# Mutating a minibinder against a DUF3024 domain-containing protein

Target, a DUF3024 domain-containing protein: MAPWVYDPQSGGVKIPPRIFDEICKKAEIFASSRAWYPKTQLKLRFKSQFCYVDTFEEGDLRLMPLCRLRHFNQERWSFAVFTYGNERYEPCWFPDGKSEGTLEAALEVCEQFIV

Starting binder: MSERERRIRKIAEEAVKYAAKVMREQKGIELSEKAKRLIKEFAEELLEEPESKEAFRKFYRKVEAVLKGEGLGDKLINIVVRAVLKKGYKLLGQ

Predicted complex (target, then binder):
């Protein structure tokens, strides 16, 4: 357990492969409205209930981890931000204090770490 | 000094300049000259062993100590580290 963060979130629902493209499109639509786009882009990876979001720039040899999204349904997600200090995903709350929100709301919190 | 060492020092300088720019422009925070000088030195050590987990952990702890001493919290420290890594690794790979 990280010394400054405890993960009160658990569970989630496996992301059906048939909706991967829809999730990627939502993430791309969100990104396309942001000041860091297109220089920085998002890359999504799916594993069971998780969607891992990395950042990259054209020509980069490395992806930089940004966050991990935990799926409950298409409108309900929780998230964790990757921290370099502990080299792990640390659970985060949405600005309204809730543990779940939309994919776009989670990305909006995480974008403060896009440099 | 070797050509490789000269290249790494230049990359570390550019990486710290980038991190300072990010902090100033995106967070409204001016990193001190002392902090920038120290982080450049730490980045040089990291970039000599860019694949070493031990070198990275040492780099992070040193940067964390400096920036905590200047009143920055964990989120901002993570942002500085991300900026240094992004720029440093990109330039190193050219």
């Amino acid at each position: 357990m990280a010394p400054w963060v405890y993960d009160p979130q658990s569970g989630g629902v496996k992301i059906p492969p048939r909706i991967f493209d829809e999730i990627c499109k939502k993430a791309e639509i969100f990104a396309s409205s942001r000041a860091w786009y297109p220089k920085t882009q998002l890359k999504l990876r799916f594993k069971s209930q998780f969607c891992y979001v990395d950042t990259f720039e054209e020509g980069d040899l490395r992806l930089m981890p940004l966050c991990r999204l935990r799926h409950f349904n298409q409108e309900r997600w929780s998230f964790a931000v990757f921290t370099y200090g502990n080299e792990r995903y640390e659970p985060c709350w949405f600005p309204d204090g809730k543990s779940e929100g939309t994919l776009e709301a989670a990305l909006e919190v995480c974008e403060q770490f896009i440099v | 000094m070797s050509e490789r060492e000269r290249r790494i020092r230049k990359i570390a300088e550019e990486a710290v300049k980038y991190a300072a720019k990010v902090m100033r422009e995106q967070k409204g925070i001016e990193l001190s000259e002392k902090a920038k000088r120290l982080i450049k030195e730490f980045a040089e050590e990291l970039l000599e062993e860019p694949e070493s987990k031990e070198a990275f952990r040492k780099f992070y702890r040193k940067v964390e100590a400096v920036l905590k001493g200047e009143g920055l919290g964990d989120k901002l420290i993570n942002i500085v580290v991300r900026a240094v890594l992004k720029k440093g690794y990109k330039l190193l790979g050219q």

All structures and binding effects described here were predicted by computation, and none was measured.

## Binder helix 4 and the surface facing it

The first variant combined Y60->L in binder helix 3 with R82->L in helix 4, and was predicted to diminish binding greatly. Y60 had rested against target Y84 and G85, whereas leucine reached only Y84. At position 82, leucine still met target Y84 and F113 but lost M64 and a hydrogen bond to the P65 backbone, which a hydrocarbon side chain cannot make. Either mutation could have been responsible. The starting design remained the parent, the best design so far and the basis for the next variant.

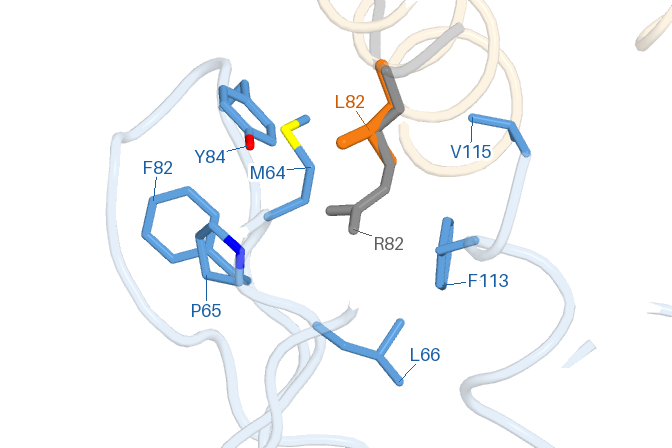
R82->L is shown with the old side chain in gray, the new one in orange and target residues, including M64, P65, Y84 and F113, in blue. Each close-up shows one of several predicted models, with close polar atoms joined by dashes; a bond that most other predictions lack is treated as absent in the text.

K34->E in helix 2 and K75->Y in helix 4 were together predicted to boost binding. Position 34 had no lasting contact with the target in either form. K75 had touched only target F113, while tyrosine lay against both F113 and Q112 and hydrogen-bonded to the Q112 backbone. Binder I79 and R82 also gained contact with target V115. A broad ring with a polar tip probably suited this partly aromatic patch, and the variant became the parent.

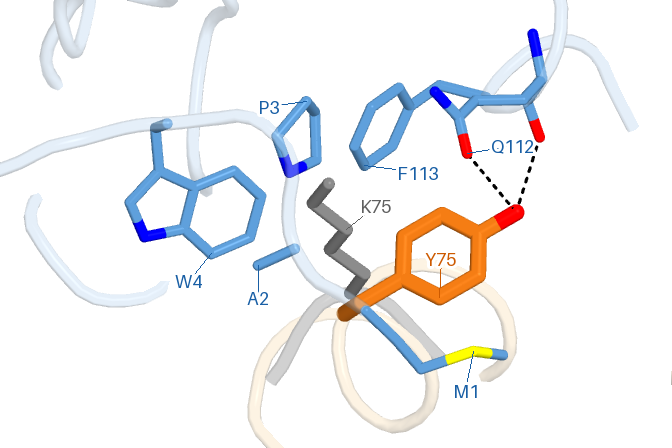
K75->Y is shown near target W4, Q112 and F113.

A boost in binding was also predicted for P50->M in a binder loop, combined with K86->Q and Y89->F in helix 4. K86 had formed a salt bridge with target E57 but sat near the positive charge of target K39. Neutral glutamine hydrogen-bonded to E57 and kept the contacts with target M64 and the V115 backbone, plausibly relieving repulsion at little cost. F89 leaned on target R62 as tyrosine had, while M50 only grazed R62 and gave up a backbone hydrogen bond to it. All three mutations were carried forward.

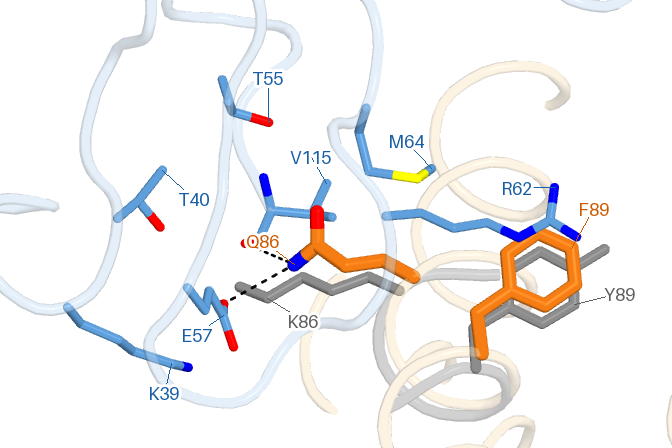
K86->Q and Y89->F are shown with target K39, E57, R62, M64 and V115.

The variant carrying Y60->L, N78->P and K90->E was predicted to diminish binding sharply. It could not be placed reliably on the target, so only the parent's contacts offered clues. There, N78 in helix 4 touched target W4 and T83 and hydrogen-bonded to the Y84 backbone, while binder K90 paired with target E57. Proline may have distorted the helix, and glutamate would have faced a like charge.

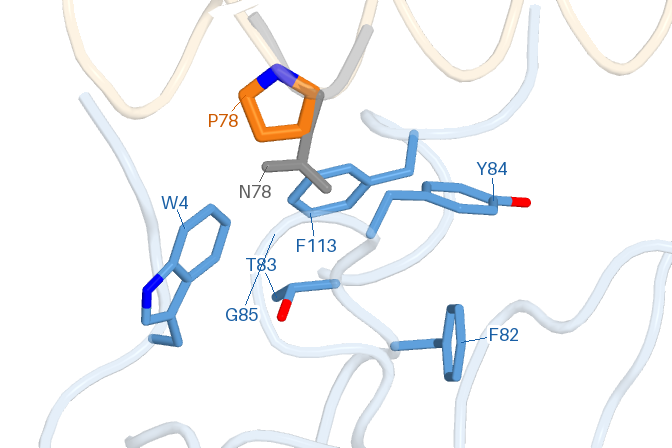
N78->P is shown near target W4, T83 and Y84, with the variant laid onto the parent's pose.

Pairing R57->F in helix 3 with F89->I was predicted to diminish binding substantially. Phenylalanine could not replace the salt bridge from R57 to target E87, and merely brushed target Y84 and G85. Because I89 still met target R62, the lost charge pair seemed the likelier cause.

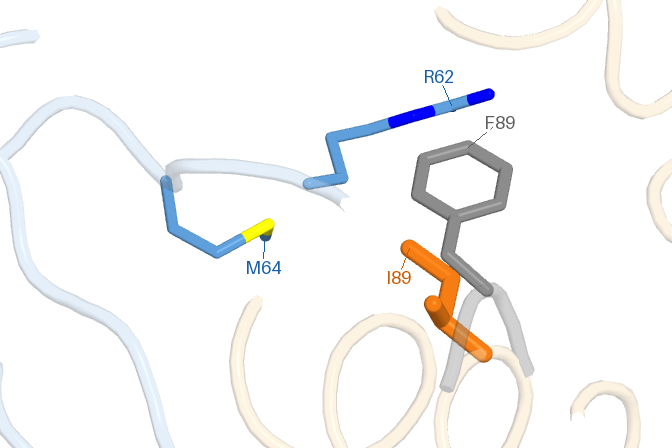
F89->I is shown beside target R62 and M64.

L72->I, in a binder loop, and the reversion Y75->K were predicted to diminish binding. Neither residue at position 72 engaged the target steadily. Lysine still reached target Q112 and F113, but lost the tyrosine's contacts with M1, A2 and the Q112 backbone. Binder I79 also parted from target V115. This mirrored the earlier gain and strengthened the case for tyrosine.

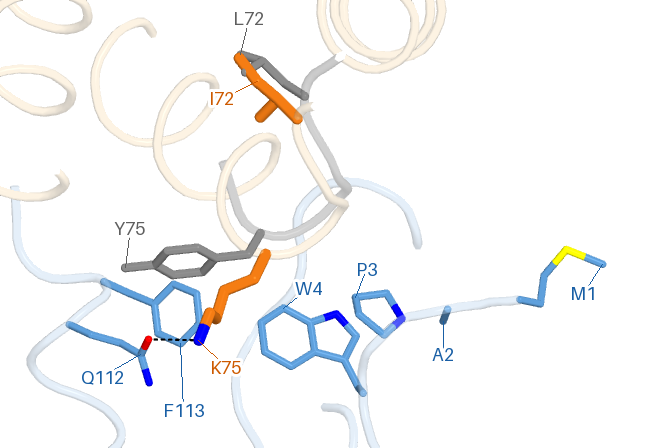
Y75->K and L72->I are shown with target M1, A2, Q112 and F113.

When Y75->K came with Q86->K and the helix 3 mutation K62->R, it was predicted to diminish binding greatly. Binder position 62 stayed out of the interface, and K75 retained only target F113. K86 recovered its salt bridge to target E57 but again approached target K39. The larger penalty was consistent with a neutral residue fitting better between these opposite charges.

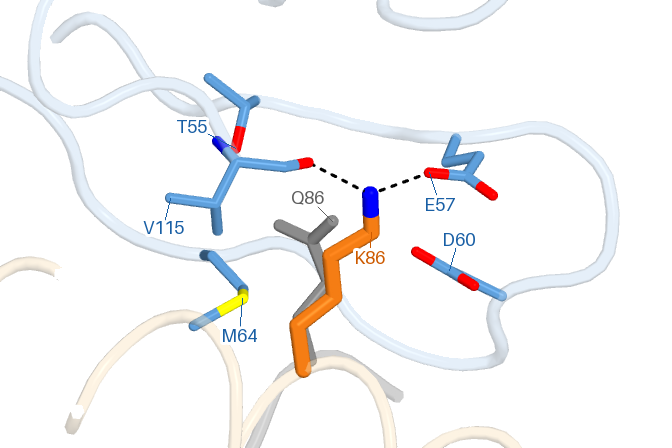
Q86->K is shown among target E57, M64 and V115.

## The surroundings of target Y84 and V115

F56->M and Y60->H in helix 3, with G93->N at the end of helix 4, were predicted to diminish binding. M56 kept contact with target Y84 but lost E87, and the salt bridge from binder R57 to E87 disappeared as binder E54 came near that acidic residue. H60 preserved the tyrosine's contacts and added a hydrogen bond to the target G85 backbone, while position 93 stayed marginal. The disturbance around E87 may have outweighed the new bond.

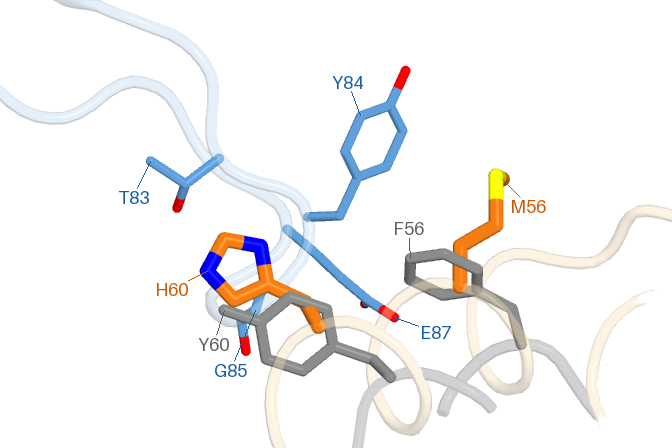
Y60->H and F56->M are shown with target Y84, G85 and E87.

Diminished binding was likewise predicted for Y18->A in helix 1 with L85->M in helix 4. Y18 had covered target V115 and hydrogen-bonded to its backbone. Alanine did neither, and binder Q86 lost its own bond to that backbone. Since M85 still touched target Y84, the looser hold on V115 was the more evident explanation.

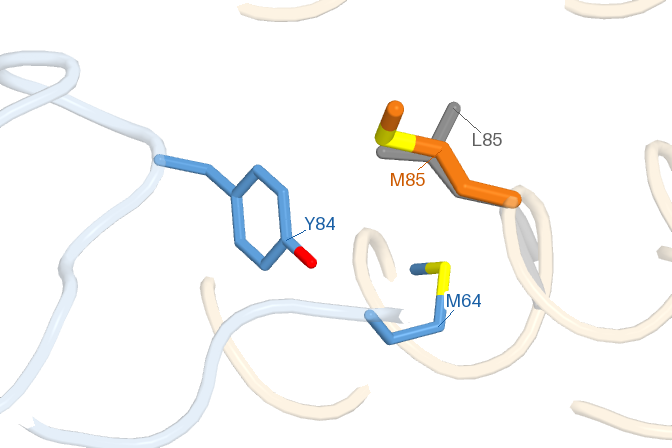
L85->M is shown next to target M64 and Y84.

R57->V together with F89->L was predicted to diminish binding severely, and no dependable bound arrangement emerged. Valine could not supply the salt bridge to target E87, and leucine offered no flat ring for target R62 to lie against. Both positions had again changed together, so their effects could not be separated.

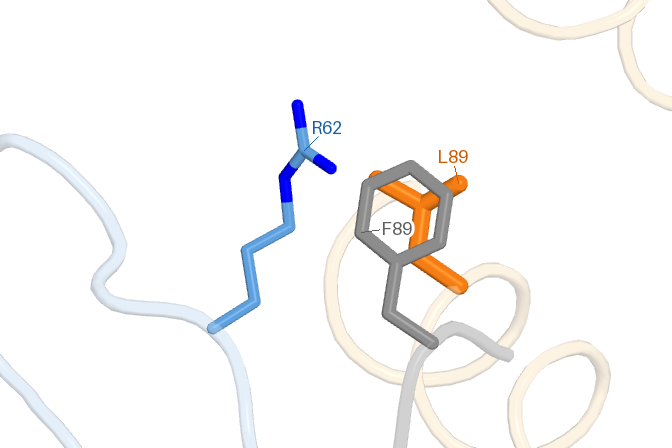
F89->L is shown with target R62.

The combination of Y18->Q, Y60->F and R82->V was predicted to diminish binding greatly, leaving the binder's position uncertain. In the parent, R82 hydrogen-bonded to target T55 and Y84 and to the backbones of P65 and F113. Short, nonpolar valine could not reproduce that network. Removing the Y18 ring and the Y60 hydroxyl from the binder may have added to the cost.

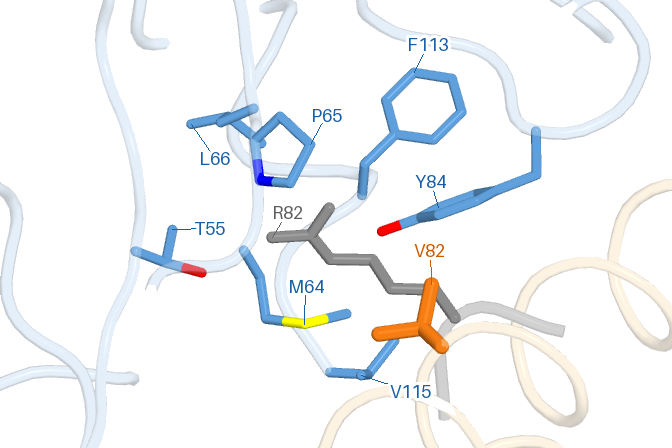
R82->V is shown near target T55, P65, Y84 and F113, with the variant superimposed on the parent's pose.

Much diminished binding was predicted for V22->L in helix 1, E51->I in a loop and I79->A in helix 4. The modelled complex was too uncertain to interpret. In the parent, V22 touched target V115, I79 lay against target F113 and V115, and E51 formed a salt bridge with target R62. The variant presumably disturbed a hydrophobic cluster while also removing a charge pair.

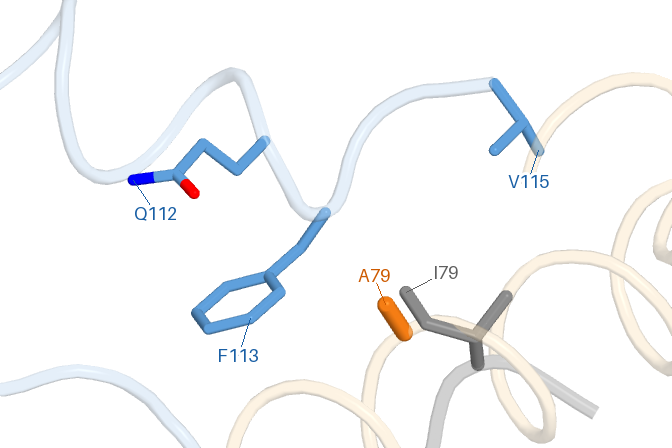
I79->A is shown beside target Q112, F113 and V115.

D74->M, R82->M and L85->F, all in helix 4, were predicted to diminish binding steeply, again without a reliable placement. Methionine kept much of the length of R82 but could not donate its hydrogen bonds. Phenylalanine may have crowded target Y84, where L85 had rested, and the contact between binder D74 and target W4 may also have suffered.

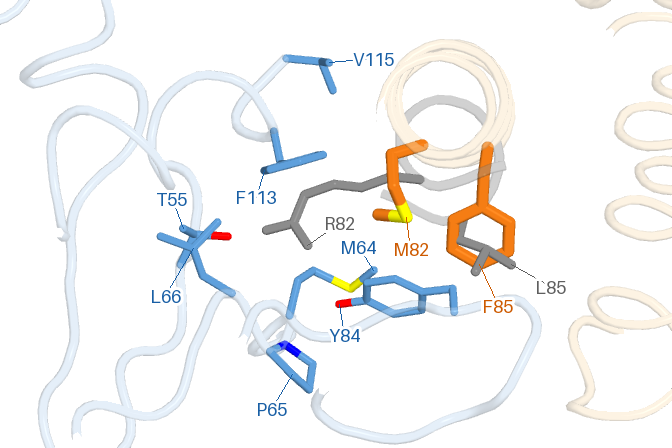
R82->M and L85->F are shown with target M64, P65, Y84 and F113.

## The target backbone from F82 to G85 and its neighbours

The reversion M50->P, combined with N78->E, was predicted to boost binding. Proline, like methionine, only skimmed target R62. Glutamate gave up target W4 but kept T83, settled against Y84 and hydrogen-bonded to the backbone of G85 as well as Y84. Its longer reach and a carboxylate suited to backbone NH groups probably explained the gain. Binder R82 also gained a bond to the target F82 backbone, although binder K27 and Y75 lost some contacts. This variant became the parent.

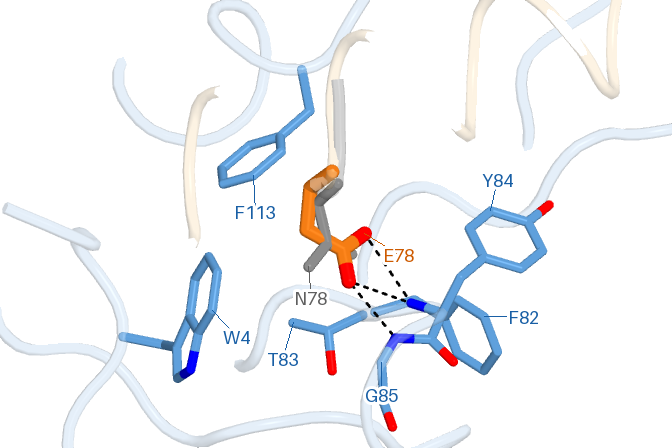
N78->E is shown alongside target T83, Y84 and G85.

R82->I with L85->E was predicted to diminish binding greatly. Isoleucine kept the nonpolar contacts with target Y84, F113 and V115 but lost the bonds to the P65 and F82 backbones. E85 left target Y84 and scarcely reached M64, suggesting that a charge was ill suited to this hydrophobic spot. The salt bridge from binder E51 to target R62 also vanished.

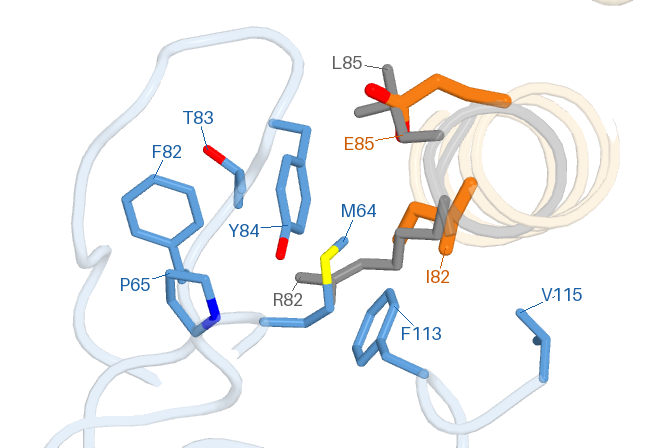
R82->I and L85->E are shown with target M64, P65, F82 and Y84.

A variant with F56->L and E78->T was predicted to diminish binding sharply. Threonine touched only target F113, abandoning the bonds to the Y84 and G85 backbones, probably because it was too short. Leucine kept target Y84 but lost E87, as methionine had at this position. Binder R61 also lost its bond to the target G85 backbone.

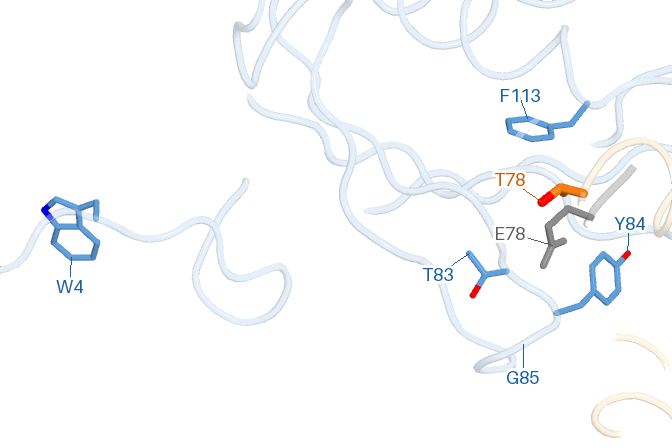
E78->T is shown near target Y84, G85 and F113.

Greatly diminished binding was predicted for F56->K, R82->Y and Q86->R. Tyrosine preserved the bonds to the target P65 and F82 backbones, so those alone were evidently not enough. K56 lost its contacts with target Y84 and E87, while R86 bonded to target T55 in place of E57. Binder positions 79, 82 and 86 all let go of target V115, suggesting damage at more than one patch.

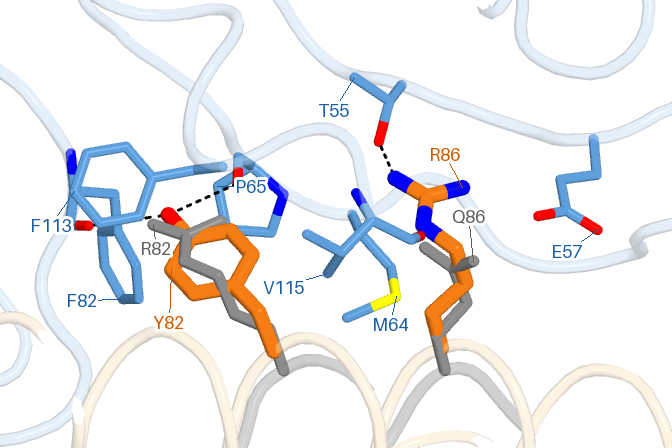
R82->Y and Q86->R are shown among target T55, E57, P65, F82 and V115.

Y18->R and R57->I were predicted to diminish binding. R18 still bonded to the target V115 backbone but no longer nestled against that residue, and a hydrogen bond to target K39 gave way to a close approach of like charges. I57 hardly reached target E87 and could not form the salt bridge. Both changes plausibly worsened the match of charges.

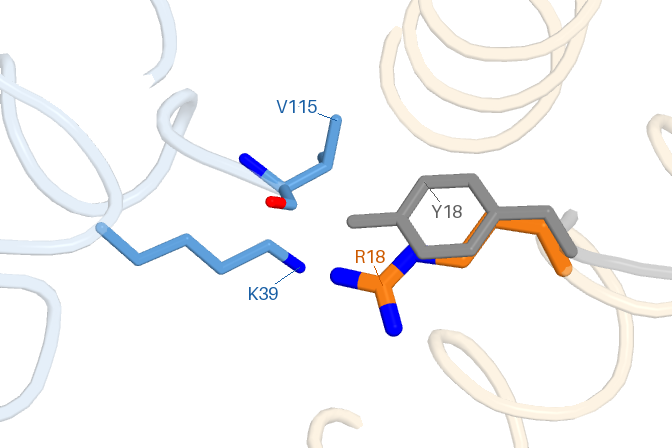
Y18->R is shown with target K39 and V115.

E78->W, R82->K and F89->Y were together predicted to diminish binding severely, and yielded no trustworthy complex. Tyrosine had been accommodated at position 89 in earlier parents, which pointed toward the other mutations. Bulky tryptophan could not accept backbone hydrogen bonds as glutamate had, and lysine kept the charge of arginine without its broad array of donors.

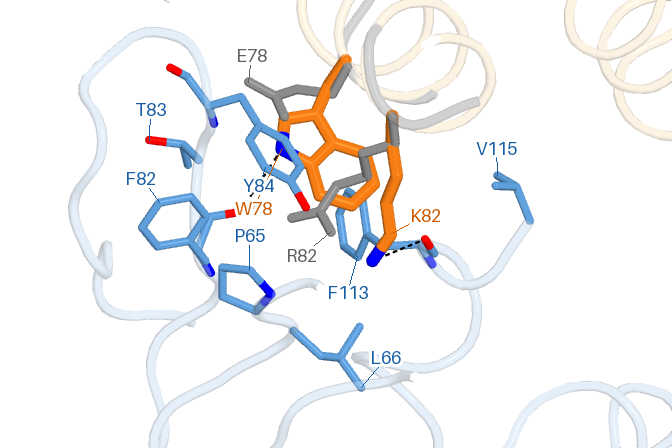
R82->K and E78->W are shown near target P65, F82, T83 and Y84.

## The interface as a whole

The best design was the variant made by M50->P and N78->E. It differed from the start by K34->E, K75->Y, N78->E, K86->Q and Y89->F, which together were predicted to boost binding greatly, and its interface was modelled with confidence.

Final binder: MSERERRIRKIAEEAVKYAAKVMREQKGIELSEEAKRLIKEFAEELLEEPESKEAFRKFYRKVEAVLKGEGLGDYLIEIVVRAVLQKGFKLLGQ

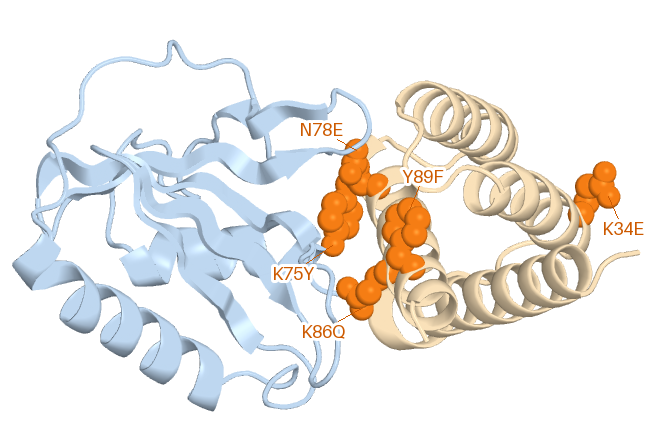
The final complex is shown with the target in pale blue, the binder in pale orange and the side chains that differ from the start as orange spheres.

The predictions favored a binder that surrounded target Y84, F113 and V115 with nonpolar surface while hydrogen-bonding to the nearby backbone. Because mutations always came in groups, the preference at each position remained an inference.

Helix 4 carried most of the interface. The favored residues were arginine at 82 for the target P65 and F82 backbones, glutamate at 78 for the Y84 and G85 backbones, tyrosine at 75 for Q112 and F113, and neutral glutamine at 86 for E57 and V115. Aromatic F56 and Y60 and aliphatic V81 and L85 of the binder enclosed target Y84, while binder Y18, V22, I79 and A83 gathered around target V115. At the edges, binder E51 and F89 met target R62, binder R57 paired with target E87, and binder K90 paired with target E57 and D60.

The predictions disfavored every variant that replaced binder R82, even with lysine, or removed the charge of R57. They also argued against giving up the binder's rings at 18, 56 and 75, placing a charge against target Y84, or bringing a positive side chain close to target K39.